# Fitting a nanobody to the acidic loops of an actinomycete protein

The target, a secreted protein from Actinomycetes, posed a problem of mixed chemistry. Its binding site consisted mostly of loops in which aspartates and glutamates, costly to bury without partners, lay among prolines and other nonpolar side chains.

Target sequence: MSRPLLLLDVDGVLNPHGTTQPPVGYTEHHLFPEDEEPVRINPTHGAWITEASTVLDIAWATSWNDEANQLLAPLLHITPLPVITMPAPPFDPSDKIPLIAAYAQQRPAAWIDDLHTPEARSWAATRTNPTLLITADPTIGLTRDAIDHVIAWAKALDTPLTNP

Starting nanobody: QVQLQESGGGLVQAGDSLRLSCAASGRPIFNYRVGWFRQAPGKEREFVAASRYYAYYGDSVKGRFTISRNNAKNTVYLQMNSLKPEDTAVYYCVASGYYRPRSVRSESEYAYWGQGTQVTVSS

Numbering runs sequentially along each chain, without antibody conventions. All structures and outcomes were computed, and none was measured experimentally. Each variant was built on and compared with the best design so far, called the template. Substitutions always refer to the binder.

## 1. Y56K, Y98M and Y110F

Together, these substitutions left predicted affinity about unchanged, and the template stayed. In CDR2, Y56 had packed against target E36 and E37, which lysine only grazed despite its complementary charge. In CDR3, methionine gave up Y98's packing on target S63, P89 and F91, while position 110 remained peripheral. New contacts between binder Y99 and target F91 may have compensated.

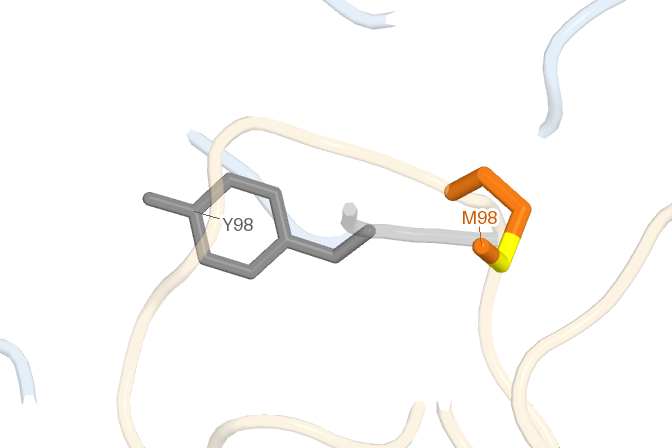
Y98M, with the old binder overlaid on the new pose, is shown with the old side chain gray and the new orange; target residues, blue in other close-ups, are too distant to appear. In every panel, a dashed line is a polar contact in that particular model; the description keeps to bonds found in a majority of the models.

## 2. R52G and Y99E

This pair was favorable for predicted binding and gave the new template. Glycine removed a CDR2 salt bridge to target D114, and position 99 exchanged packing on target D11 for a backbone hydrogen bond to target S63. The pose shifted, bringing CDR1 residues F30, N31 and Y32 against target T139, D114 and L115, respectively. That repositioning may explain the gain, though neither substitution was tested alone.

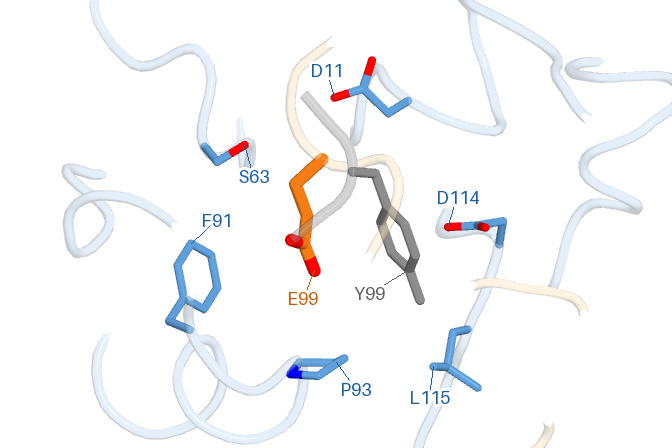
Y99E is shown with target D11, S63, F91, P93, D114 and L115.

## 3. G52L and Y98F

Under these substitutions, predicted affinity went down, so both were discarded. L52 found no stable partner. Without its hydroxyl, the ring at 98 moved from target H17 to L115, while binder Y32 lost its own packing on that leucine. The disturbance of CDR1 was a plausible cost.

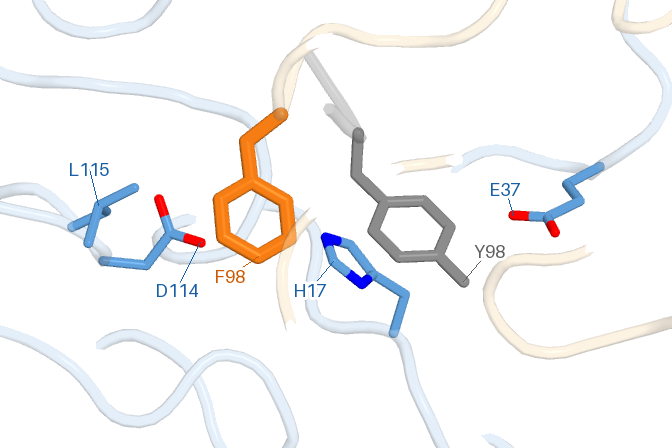
Y98F is shown with target H17, E37, D114 and L115.

## 4. G97L

The computed consequence of G97L was a gain in binding, and it was carried forward. Glycine had made no lasting contact from this CDR3 position, whereas leucine packed on target P93. Covering the nonpolar proline ring probably supplied the benefit. Binder P28 also settled against target L115, and E99 hydrogen-bonded to target S63, albeit near the like-charged D11.

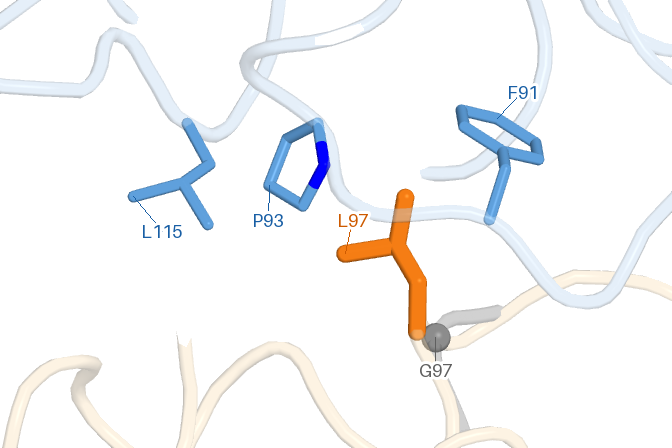
G97L is shown with target F91, P93 and L115.

## 5. R33Y and Y98Q

Swapped into the template, this pair severely impaired predicted binding and was dropped. R33 in CDR1 had formed a salt bridge with target E37, and Y98 had packed on target H17. The variant could not be placed reliably on the target, so its contacts, and each substitution's share of the loss, remained unknown.

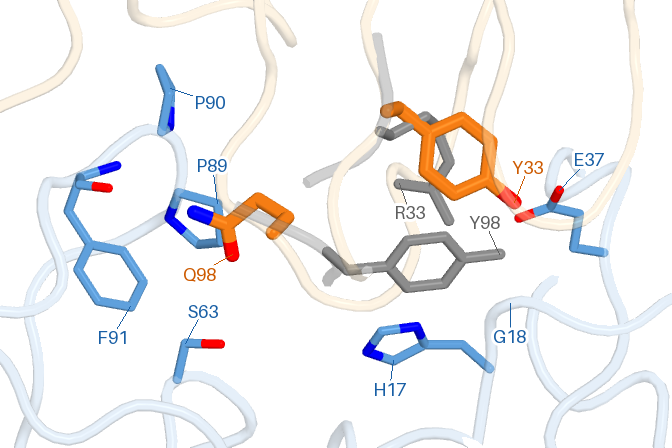
Y98Q and R33Y, overlaid on the earlier design's pose, are shown with target H17, G18, E37, S63 and P89 to F91.

## 6. Y32S

Y32S lowered predicted affinity, and the tyrosine was retained. Its ring had rested on target L115, whereas the small, polar serine made no persistent contact. Binder P28 and N31 also left L115, suggesting that Y32 helped hold this stretch of CDR1 against the leucine.

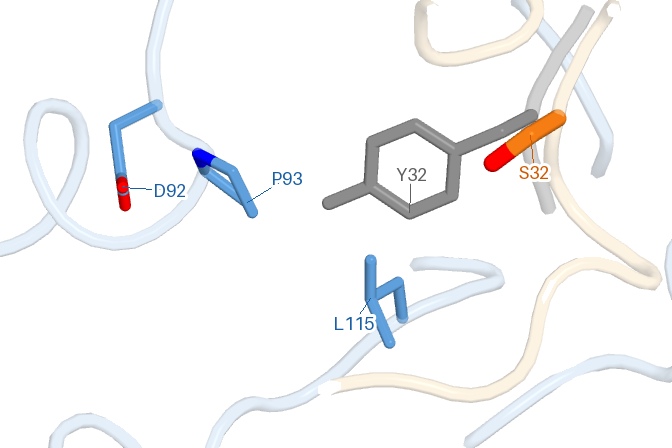
Y32S is shown with target D92, P93 and L115.

## 7. Y98I and R100K

These CDR3 substitutions were roughly neutral for modelled binding and were not adopted. Isoleucine still packed on target H17. Lysine preserved arginine's packing on target F32 and W64 and its salt bridge to target E67, adding a backbone hydrogen bond to target D11. Each replacement apparently supplied the essential chemistry: nonpolar bulk at 98, a long cation at 100.

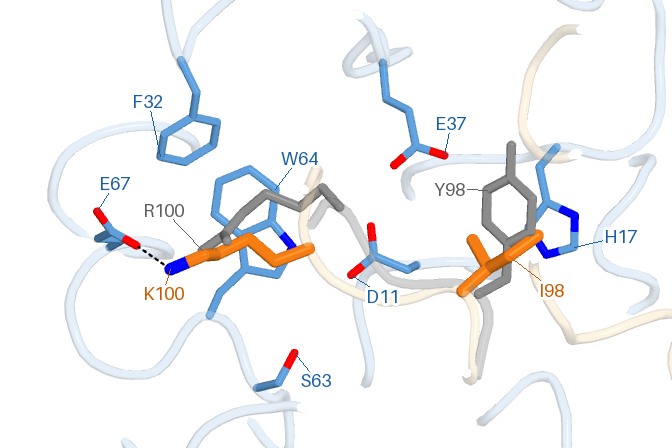
R100K and Y98I are shown with target D11, H17, F32, E37, S63, W64 and E67.

## 8. Y32N and Y53A

With this pair, predicted affinity fell, and the template stood. Asparagine lost the packing on target L115 and merely brushed target H17. In CDR2, alanine kept contact with target E37, P38 and R40 but covered less than tyrosine had. The earlier serine result made position 32 a reasonable suspect, without clearing Y53A.

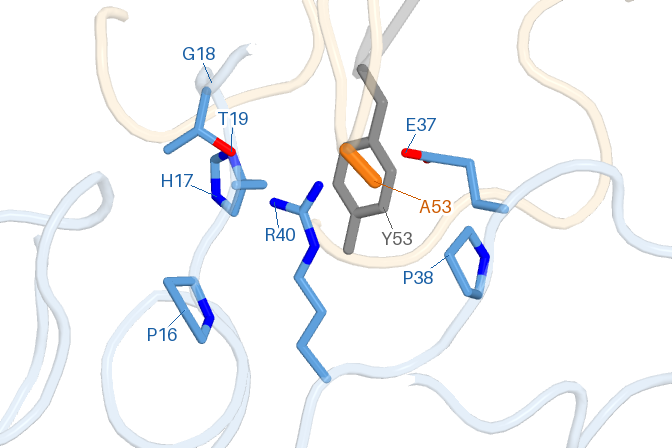
Y53A is shown with target P16 to T19, E37, P38 and R40.

## 9. Y32H and L97R

The predicted consequence here was a large loss of binding, and neither substitution was kept. Y32 and L97 had covered target L115 and P93, respectively. No trustworthy pose emerged, but a more polar ring and a charged side chain probably suited these nonpolar partners poorly.

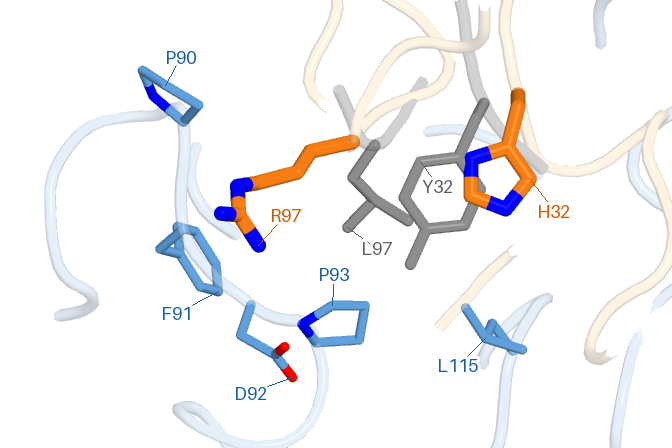
L97R and Y32H are shown with target P90 to P93 and L115.

## 10. P28I

Introduced into the template, P28I did not appreciably alter predicted binding, so proline stayed. Isoleucine failed to maintain the packing on target L115, while CDR2 contacts rearranged. Proline's contact therefore seemed less important than that of Y32.

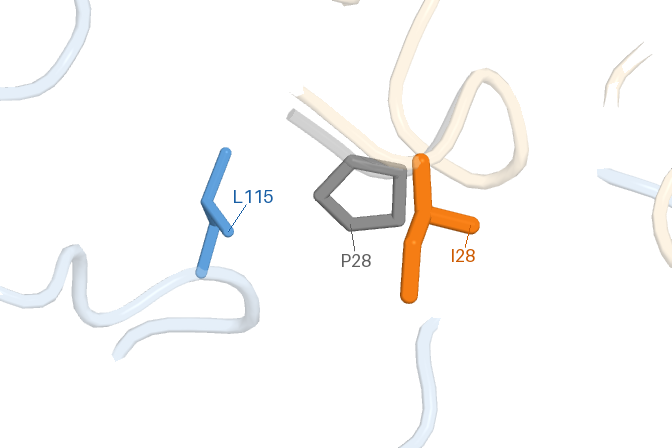
P28I is shown with target L115.

## 11. S108W

S108W kept predicted affinity about the same and was set aside. Serine and tryptophan alike only skimmed target P90 from the edge of CDR3. The large ring apparently had little surface within reach to bury.

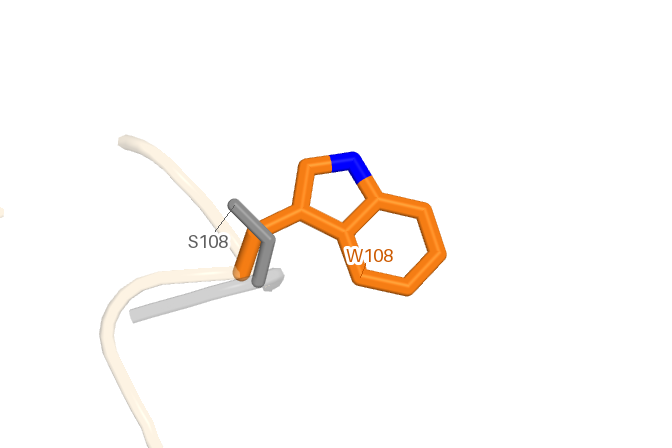
S108W is shown with no target residue near enough to draw.

## 12. A111L

A111L was favorable for computed binding and entered the template. Alanine had packed only on target P90, whereas leucine extended to F91 and D92 as well. With no other contact changes, broader coverage of this largely nonpolar loop was the likely reason.

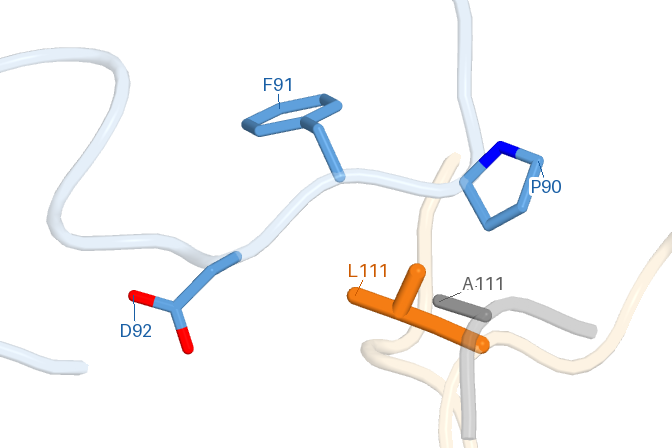
A111L is shown with target P90, F91 and D92.

## 13. F30W, Y53S and S103N

Under these substitutions, predicted affinity went up, and all were carried forward. W30 kept packing on target D137 and P138 but left T139, and position 103 remained marginal. S53 surrendered tyrosine's broad packing but hydrogen-bonded to the backbone of target G18, while binder Y54 gained packing and a hydrogen bond with target E28. This CDR2 rearrangement may have outweighed the lost salt bridges of binder R27 and R33 with target E119 and E37, although no substitution was isolated.

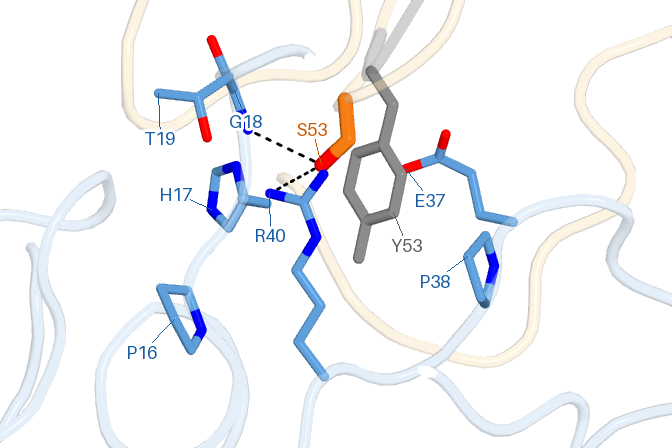
Y53S is shown with target P16 to T19, E37, P38 and R40.

## 14. W30G, A55T and R102F

This combination made no clear difference to predicted binding, leaving the template in place. Glycine gave up the packing on target D137 and P138, and position 55 stayed out of contact. F102 preserved the hydrogen bond to target D35, which came from the binder's backbone and so needed no particular side chain. A new hydrogen bond from binder Y54 to target R40 may have offset the lost packing.

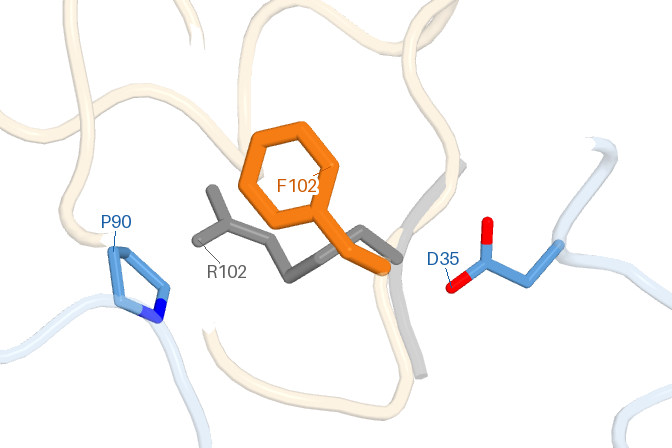
R102F is shown with target D35 and P90.

## 15. Y98D

Placed in the template, Y98D sharply weakened predicted binding and was rejected. Tyrosine had packed on target H17 and E37 and hydrogen-bonded to the latter. Aspartate still engaged H17 but set a negative charge beside E37. Since uncharged isoleucine had been tolerated in an earlier template, repulsion was a likelier cause than loss of the ring alone.

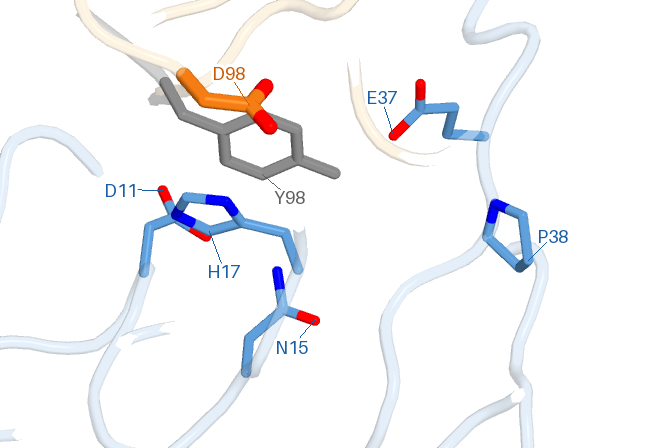
Y98D is shown with target D11, N15, H17, E37 and P38.

## 16. S53R

S53R lowered predicted affinity, so serine remained. Arginine replaced the hydrogen bond to target G18 with salt bridges to target E28 and E37, but approached the like-charged target R40. Binder Y54 also lost its hold on E28. Repulsion and this displacement probably cost more than the salt bridges returned.

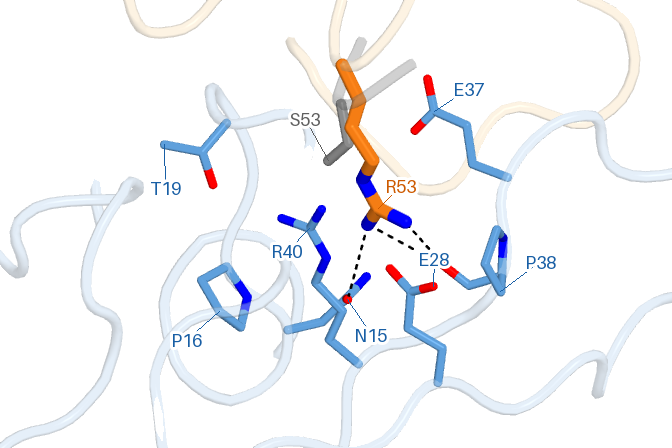
S53R is shown with target N15, P16, T19, E28, E37, P38 and R40.

## What the target asked of a binder

The best design was variant 13, carrying F30W, R52G, Y53S, G97L, Y99E, S103N and A111L. It had a confidently modelled interface and was predicted to bind far better than the starting nanobody.

Final sequence: QVQLQESGGGLVQAGDSLRLSCAASGRPIWNYRVGWFRQAPGKEREFVAASGSYAYYGDSVKGRFTISRNNAKNTVYLQMNSLKPEDTAVYYCVASLYERPRNVRSESEYLYWGQGTQVTVSS

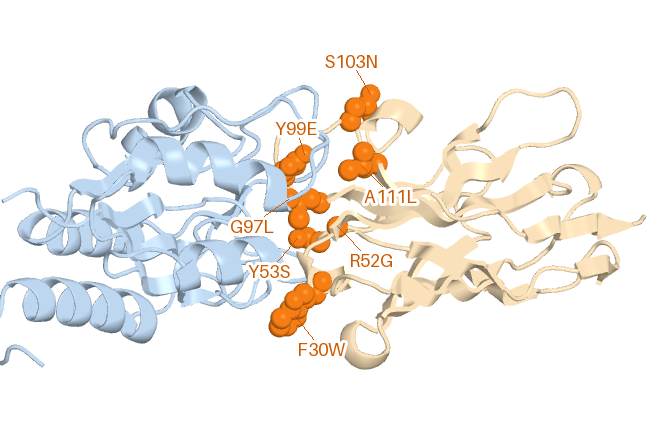
The final complex shows the target in pale blue, the binder in pale orange and side chains differing from the start as orange spheres.

The predictions favored nonpolar coverage of the target's hydrophobic patches: tyrosine at binder position 32 against target L115, leucine at 97 on target P93, and leucine at 111 on target P90 and F91. Position 98 suited tyrosine, or possibly isoleucine, against target H17, and 100 suited a long cation lying over target F32 and W64 near acidic partners. In CDR2, glycine at 52 and serine at 53 accompanied gains, though only in combination, with Y54 and Y56 engaging target E28, E36 and E37. Binder R27 and R105 retained salt bridges to target D92 and E36.

The predictions argued against small polar residues at 32, a negative charge at 98 and arginine at 53, while extra bulk at 108 brought nothing. Although the site was acidic, the clearest computed gains came from leucines placed within reach of its prolines.